Client: How does a small protein cover a site where greasy and aromatic side chains lie next to polar and charged ones? My target is the 23S rRNA (uridine(2479)-2'-O)-methyltransferase from Bacteroidia.

Target sequence: MLSKNKIKYIHSLEQKKTRKEEQVFLAEGPKLVGDLLGHFPCRFLAATSFWLQEHPGIQASEIAEVSQEELSRASLLKTPQQVLAILEQPQYTLNPEFVRQSLCLALDDVQDPGNLGTIIRLADWFGIEHIICSQNTVDVYNPKTIQATMGGIARVKVHYTSLPEFIRSLGDTPVFGTFLDGKYVFFISD

Starting 65-residue minibinder: MDYLIIEGKKDGRPYLFILDLKTNEEFIFASGKNEDNSKEEEEKQMSKLPKEIRKYVEDFFKRYS

Structure prediction before any mutation:
């Protein structure tokens, strides 16, 4: 059973300010939620009876068995799914040594949540473990971005920093990028 | 026009990913993938790309053909 207050809280996670204050993010759908539950602590999970029966042993601080109608009211998706989860945001420390250990991707001023999600999915597919974003890049925990990663957010660590300062901290490490008016930079690992 | 271009390898096979940042349209090219796509399908994908990006794709194929 989902209370009106819980539904209101779920909807509030569309707002960056709320996600940042609460240090959580929303994920919806059986495949995505299944991929993420092993990687992020789950504060709240709402799912149909059918889904819960097929996924015993779920670890979450709060679990609600709900009707599909209740999920439809809470969902941020056009096509509501059988499960949604509120997961804790991870705390990552950005270390310049990551560039020396493996290929990293730097993103400057990526504003579209779908594009960021797709880039994370592609990074995951190529085995890129770190993405370094400018501060004005869209919030990775935007619900649209999370959905578009298709689970890549569990394996790709996204950092926000001052790109000029971070690149300067790399010293003489070669930095390569695509030619797109200087918006994107690929880092080459040794 | 703004594009993201990623050149990488998957299972030893070179790939070129192109993302149109305004439309979110994805383009995927693979070296040695002639059997998977018709010549007409490849030309349709190429025709959607600006000349500078098409040249990049052609150079990619030359490096790995």
């Amino acid at each position: 059973m989902l209370s009106k207050n819980k539904i209101k809280y779920i909807h509030s996670l569309e707002q960056k300010k709320t996600r940042k204050e609460e240090q959580v993010f929303l994920a919806e759908g059986p495949k995505l939620v299944g991929d993420l539950l092993g990687h992020f602590p789950c504060r709240f999970l709402a799912a149909t009876s059918f889904w819960l029966q097929e996924h015993p042993g779920i670890q979450a601080s709060e679990i609600a068995e709900v009707s599909q109608e209740e999920l439809s009211r809470a969902s941020l998706l056009k096509t509501p799914q059988q499960v949604l989860a509120i997961l804790e945001q991870p705390q990552y420390t950005l270390n310049p040594e990551f560039v020396r250990q493996s290929l990293c991707l730097a993103l400057d001023d990526v504003q579209d949540p779908g594009n960021l999600g797709t880039i994370i999915r592609l990074a995951d597919w190529f085995g890129i473990e770190h993405i370094i974003c400018s501060q004005n890049t869209v919030d990775v925990y935007n619900p649209k971005t999370i959905q578009a990663t298709m689970g890549g957010i569990a394996r790709v660590k996204v950092h926000y920093t001052s790109l000029p300062e971070f690149i300067r901290s790399l010293g003489d490490t070669p930095v390569f990028g695509t030619f797109l008016d200087g918006k994107y930079v690929f880092f080459i690992s040794d | 026009m703004d594009y993201l271009i990623i050149e990488g390898k998957k299972d030893g096979r070179p790939y070129l990913f192109i993302l149109d940042l305004k439309t979110n349209e994805e383009f995927i090219f693979a070296s040695g993938k002639n059997e998977d796509n018709s010549k007409e399908e490849e030309e349709k994908q190429m025709s959607k790309l600006p000349k500078e990006i098409r040249k990049y794709v052609e150079d990619f194929f030359k490096r790995y053909s």

Consultant: It has to bury the nonpolar surface while leaving the polar groups with partners. The structures, and every verdict on whether binding rises, falls or holds, are computed rather than measured. Each design is compared with the template, the best one so far. Residues numbered above 100 are always the target's, and the others we discuss are the binder's.

Client: What does Y3F, in the first strand, do?

Consultant: It scores level with the template and is not kept. Binder Tyr3 only grazes target Tyr184, and phenylalanine only grazes Leu180, so the hydroxyl seems to matter little.

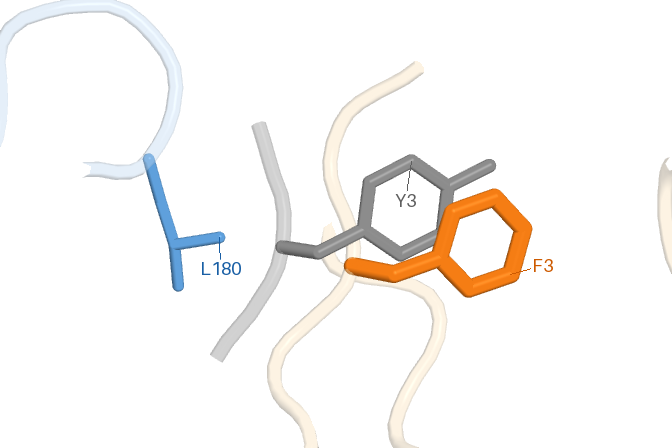
Y3F near target Leu180, with the old side chain gray, the new one orange and the target blue. Dashes in these pictures mark polar contacts in a single prediction; the text follows the consensus of the predictions, so the two can differ.

Client: And K9Y+L19E, in the first and second strands?

Consultant: That scores below the template, with no reliable placement on the target. Binder Lys9 only brushes Phe126, whereas Leu19 rests against Asn115 and Thr118. Burying a charge in place of leucine is a plausible cost, though the changes are not separated.

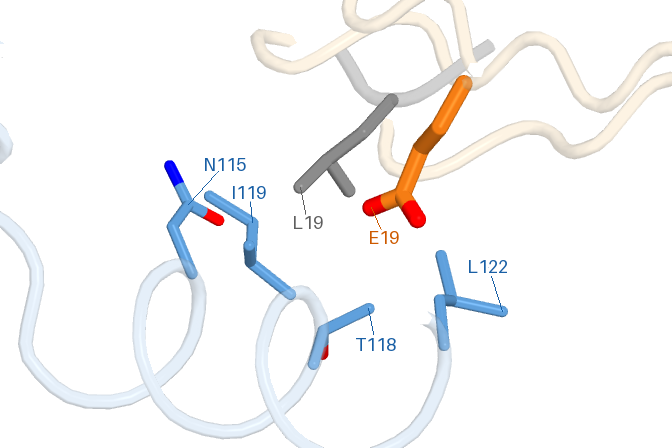
L19E with target Asn115, Thr118, Ile119 and Leu122.

Client: What about I28L, in the third strand?

Consultant: It ties, so the template stays. Neither side chain holds a steady contact with the target. The binder shifts, and its Phe17 loses Trp125.

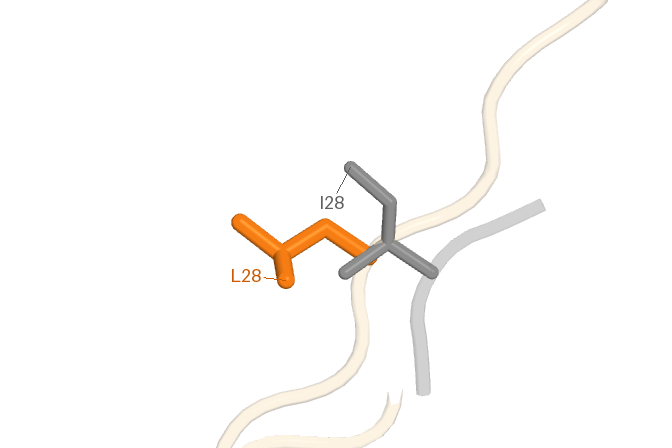
I28L, with no target residue near enough to draw.

Client: How does D2S+F17W fare?

Consultant: It scores below the template. Binder Asp2, in a loop, hardly reaches Asp181, but Phe17, in the second strand, lies against Leu122, Trp125 and Phe126. The variant cannot be placed with confidence. Tryptophan may be too bulky, although D2S could contribute.

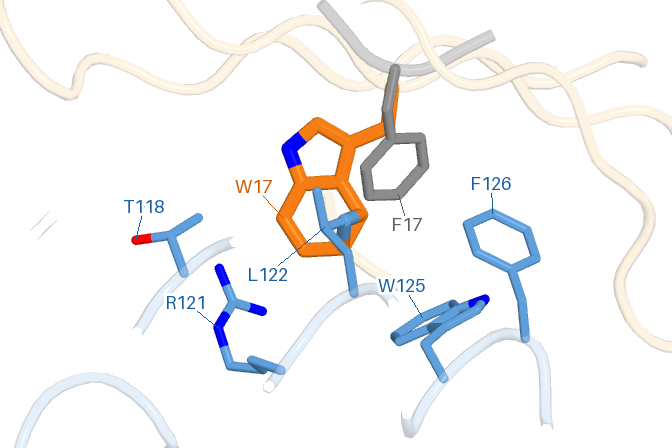
F17W with target Thr118, Arg121, Leu122, Trp125 and Phe126.

Client: And L4H+I6L, both in the first strand?

Consultant: The pair scores below the template, and its position is uncertain. Binder Leu4 meets Ile119 and Tyr184, while Ile6 meets Leu122, Phe126 and Phe186. A polar histidine may suit this greasy surface poorly, but the pair alone cannot assign blame.

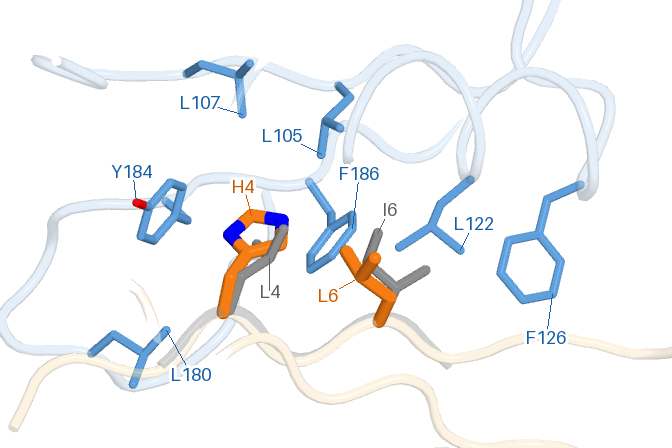
L4H+I6L laid onto the template's pose, with target Leu105, Leu107, Leu122, Phe126, Leu180, Tyr184 and Phe186.

Client: What happens with G8A+I28L?

Consultant: This design scores above the template and replaces it. Where binder Gly8 only skims Phe126, alanine sets a methyl against the ring, and Leu28 now reaches Trp125. The binder shifts: Leu4 gains Val185 and Lys10 gains Phe126, while Phe17 loses both aromatic partners and Leu21 loses Tyr184. Since I28L alone ties, G8A appears responsible, by itself or together with the leucine.

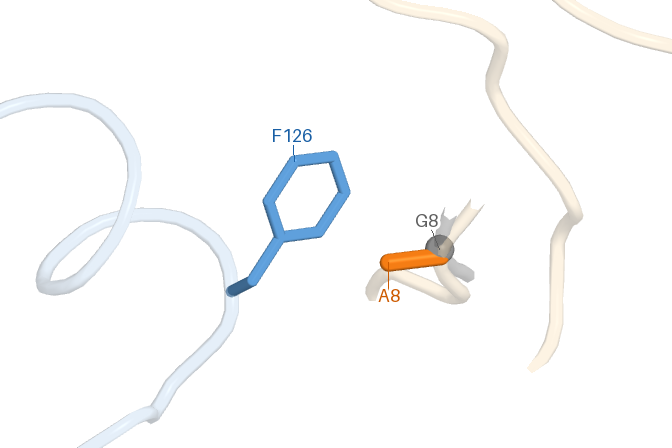
G8A beside target Phe126.

Client: How about L4F, in the first strand?

Consultant: It scores above the template and is carried forward. Binder Phe4 touches Ile119 and Val185 just as leucine does, so new partners do not explain the gain. The larger ring may fill that nonpolar space more fully.

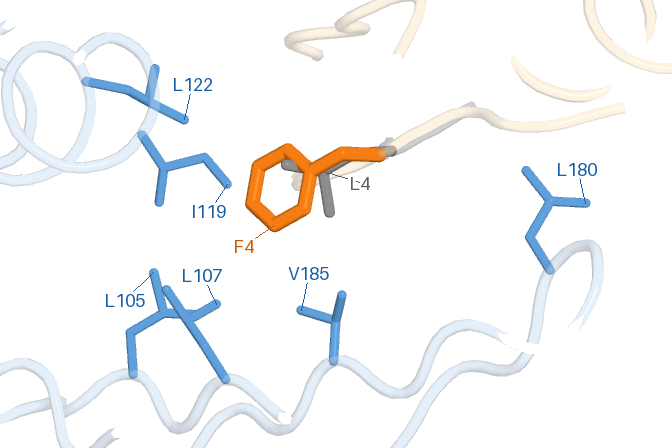
L4F with target Leu105, Leu107, Ile119, Leu122, Leu180 and Val185.

Client: And F17Y?

Consultant: The two score about the same, so binder Phe17 stays. Tyrosine keeps Leu122 and adds Phe126, and Phe4 picks up Leu105, but Ile6 loses Leu122. These differences may cancel.

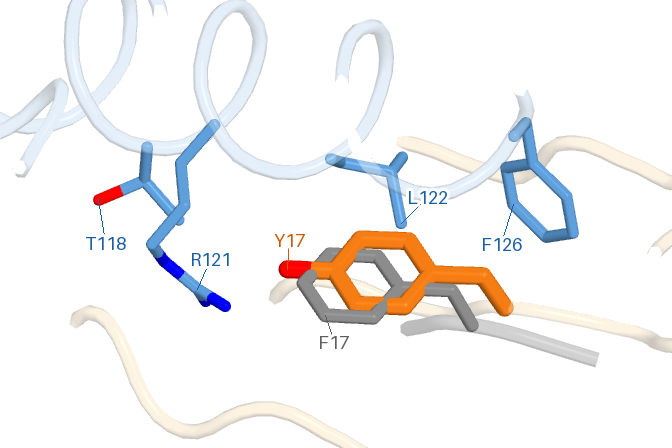
F17Y with target Thr118, Arg121, Leu122 and Phe126.

Client: What does A8F+N24V give?

Consultant: It scores far below the template, with no dependable pose. Binder Ala8 sits against Phe126, where a ring may not fit. Asn24, in the third strand, hydrogen-bonds to Asp112 and Asn115, which a valine side chain cannot do. Either change could be the cause.

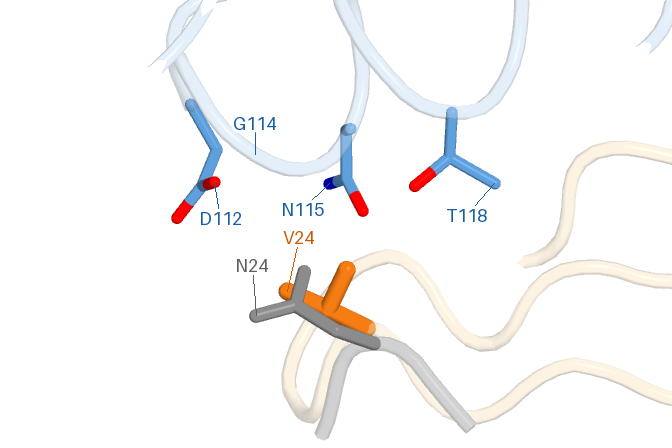
N24V with target Asp112, Gly114, Asn115 and Thr118.

Client: And F17L on its own?

Consultant: Leucine scores far below the template. Binder Phe17 leans on Leu122, and without it the design finds no convincing position. Since leucine is also greasy and tyrosine is tolerated, the ring's shape probably matters.

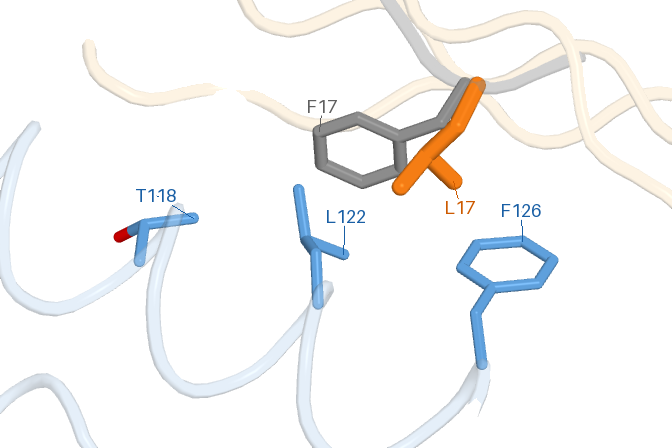
F17L with target Thr118, Leu122 and Phe126.

Client: What about L21F, in the loop after the second strand?

Consultant: Scoring above the template, it takes over. Binder Phe21 keeps the backbone hydrogen bond and the packing with Asn115, and extends to Ile119. That added nonpolar cover seems to outweigh Ile6 losing Leu122.

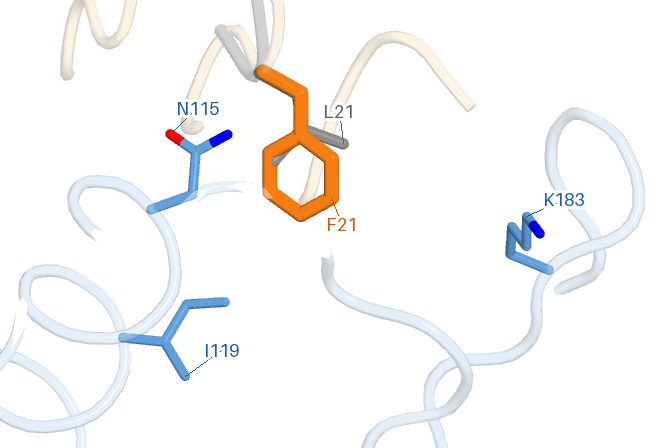
L21F with target Asn115, Ile119 and Lys183.

Client: How does Y15M, in the second strand, compare?

Consultant: It scores far below the template. Binder Tyr15 spans Trp125 and Phe126, while methionine holds only Trp125. The binder shifts, Lys10 loses Phe126 and its hydrogen bond to the Trp125 backbone, and Leu28 leaves Trp125. Phe4 gains Tyr184 and Ile6 gains Leu122 and Phe126, without making up the loss. The tyrosine may brace this end of the interface.

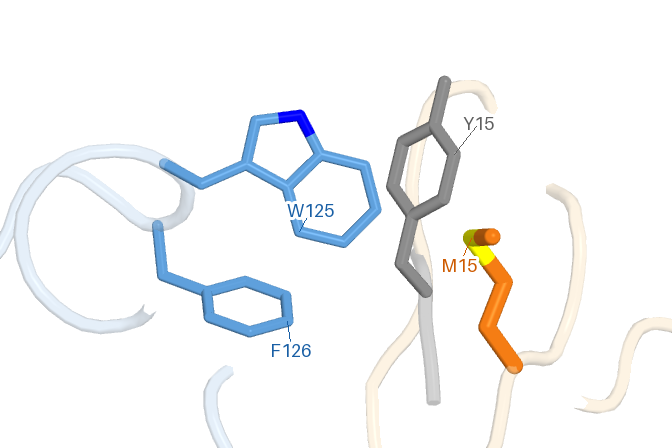
Y15M with target Trp125 and Phe126.

Client: And I6L+N24H?

Consultant: Together they score above the template, and both are kept. Binder Ile6 by now touches only Phe187, whereas leucine, branching farther from the backbone, also reaches Leu122 and Phe126. His24 retains the hydrogen bond to Asn115 but drops the one to Asp112. Better packing is a likely reason, though neither change is tested alone.

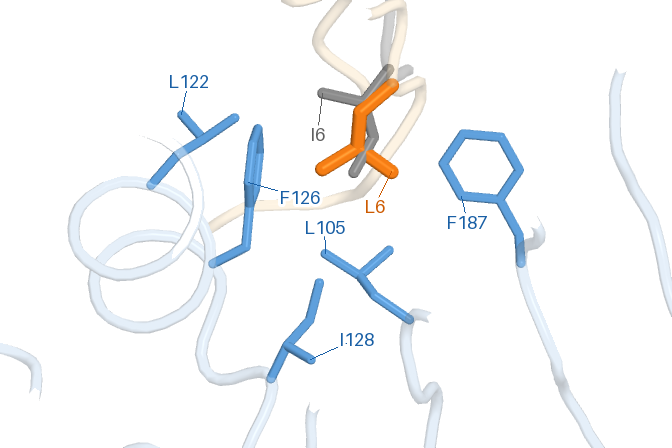
I6L with target Leu105, Leu122, Phe126, Ile128 and Phe187.

Client: What does E26Y do in the third strand?

Consultant: The design scores far below the template. Binder Glu26 rests on Thr118 and forms a salt bridge with Arg121. Tyrosine hydrogen-bonds to that arginine but gives up the charge pairing and the Thr118 contact, which probably explains the drop. New contacts from Leu19 to Ile119 and from His24 to Asp112 do not rescue it.

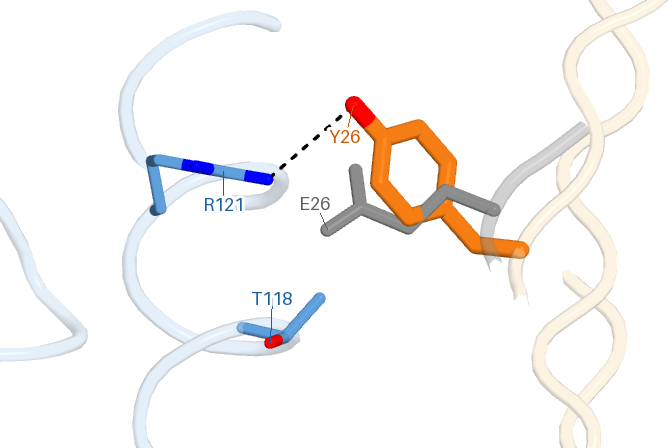
E26Y with target Thr118 and Arg121.

Client: And L6A?

Consultant: Alanine scores below leucine. Binder Leu6 reaches Leu122, Phe126 and Phe187, while a methyl keeps no lasting contact and presumably leaves a gap.

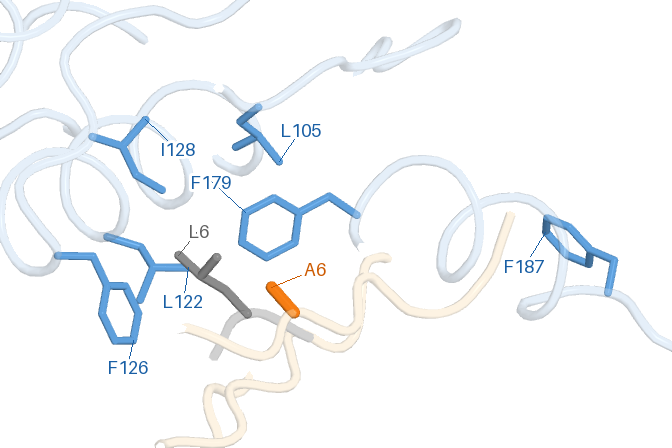
L6A with target Leu105, Leu122, Phe126, Ile128, Phe179 and Phe187.

Client: How about A8Y+K10M, in the first strand?

Consultant: This pair scores far below the template and has no trustworthy pose. Tyrosine may crowd target Phe126, where alanine fits. Binder Lys10 lies along Trp125 and Phe126 and hydrogen-bonds to the Trp125 backbone, and methionine lacks its amino group. The two effects cannot be told apart.

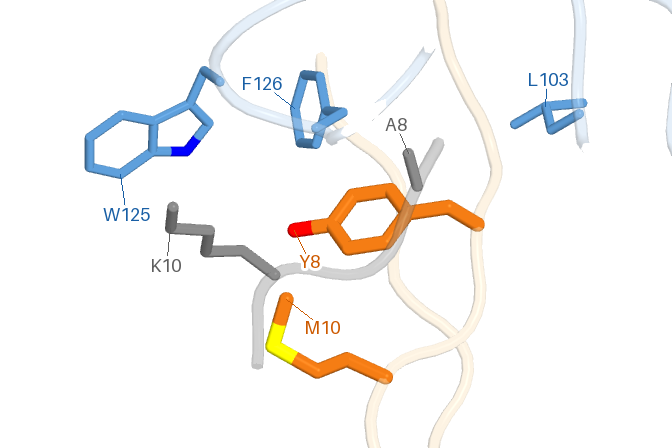
A8Y+K10M with target Leu103, Trp125 and Phe126.

Client: And Y56I, in the second helix?

Consultant: It scores on a par with the template and is left out. Binder Tyr56 only brushes Thr178 and isoleucine has no stable contact, so the position looks peripheral.

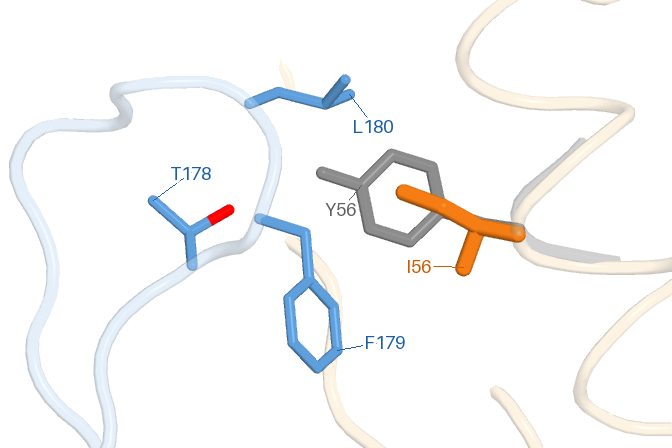
Y56I with target Thr178, Phe179 and Leu180.

Client: Which design comes out best overall?

Consultant: The one carrying L4F+I6L+G8A+L21F+N24H+I28L. It scores far above the start, and its interface is predicted with confidence.

Final sequence: MDYFILEAKKDGRPYLFILDFKTHEEFLFASGKNEDNSKEEEEKQMSKLPKEIRKYVEDFFKRYS

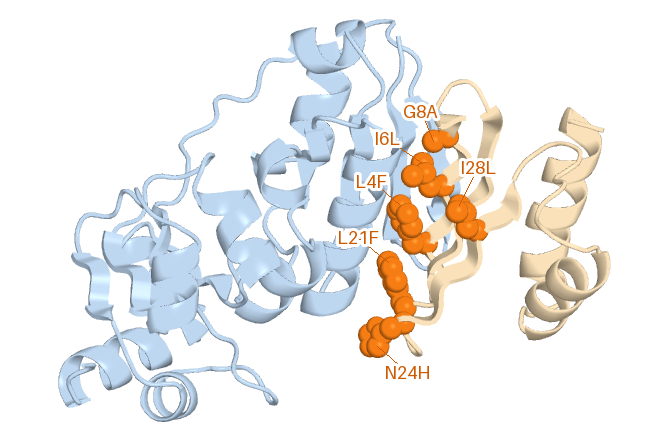
The final complex, with the target pale blue, the binder pale orange and side chains that differ from the start as orange spheres.

Client: So what does this target want from a binder?

Consultant: The predictions favor strands that lay well-fitted nonpolar side chains over the target's helix and neighboring strand. Binder Phe4 and Phe21 cover Ile119, with Phe4 also on Val185, and Leu6 spans Leu122, Phe126 and Phe187. Position 17 suits phenylalanine or tyrosine against Leu122. Around target Trp125 and Phe126, they favor a small Ala8 and an aromatic Tyr15, accompanied by Leu28 and the hydrogen-bonding Lys10.

On the polar side, they favor a negative Glu26 opposite Arg121, Leu19 against Asn115 and Thr118, and hydrogen bonds to Asn115 from position 24 and the backbone of position 21.

They argue against removing the ring at 15 or 17, shrinking 6 to alanine, or trading the charge at 26 for tyrosine. Large rings at 8, tryptophan at 17, polar residues at 4 or 19, and nonpolar ones at 10 or 24 also look risky, though that evidence comes only from paired changes.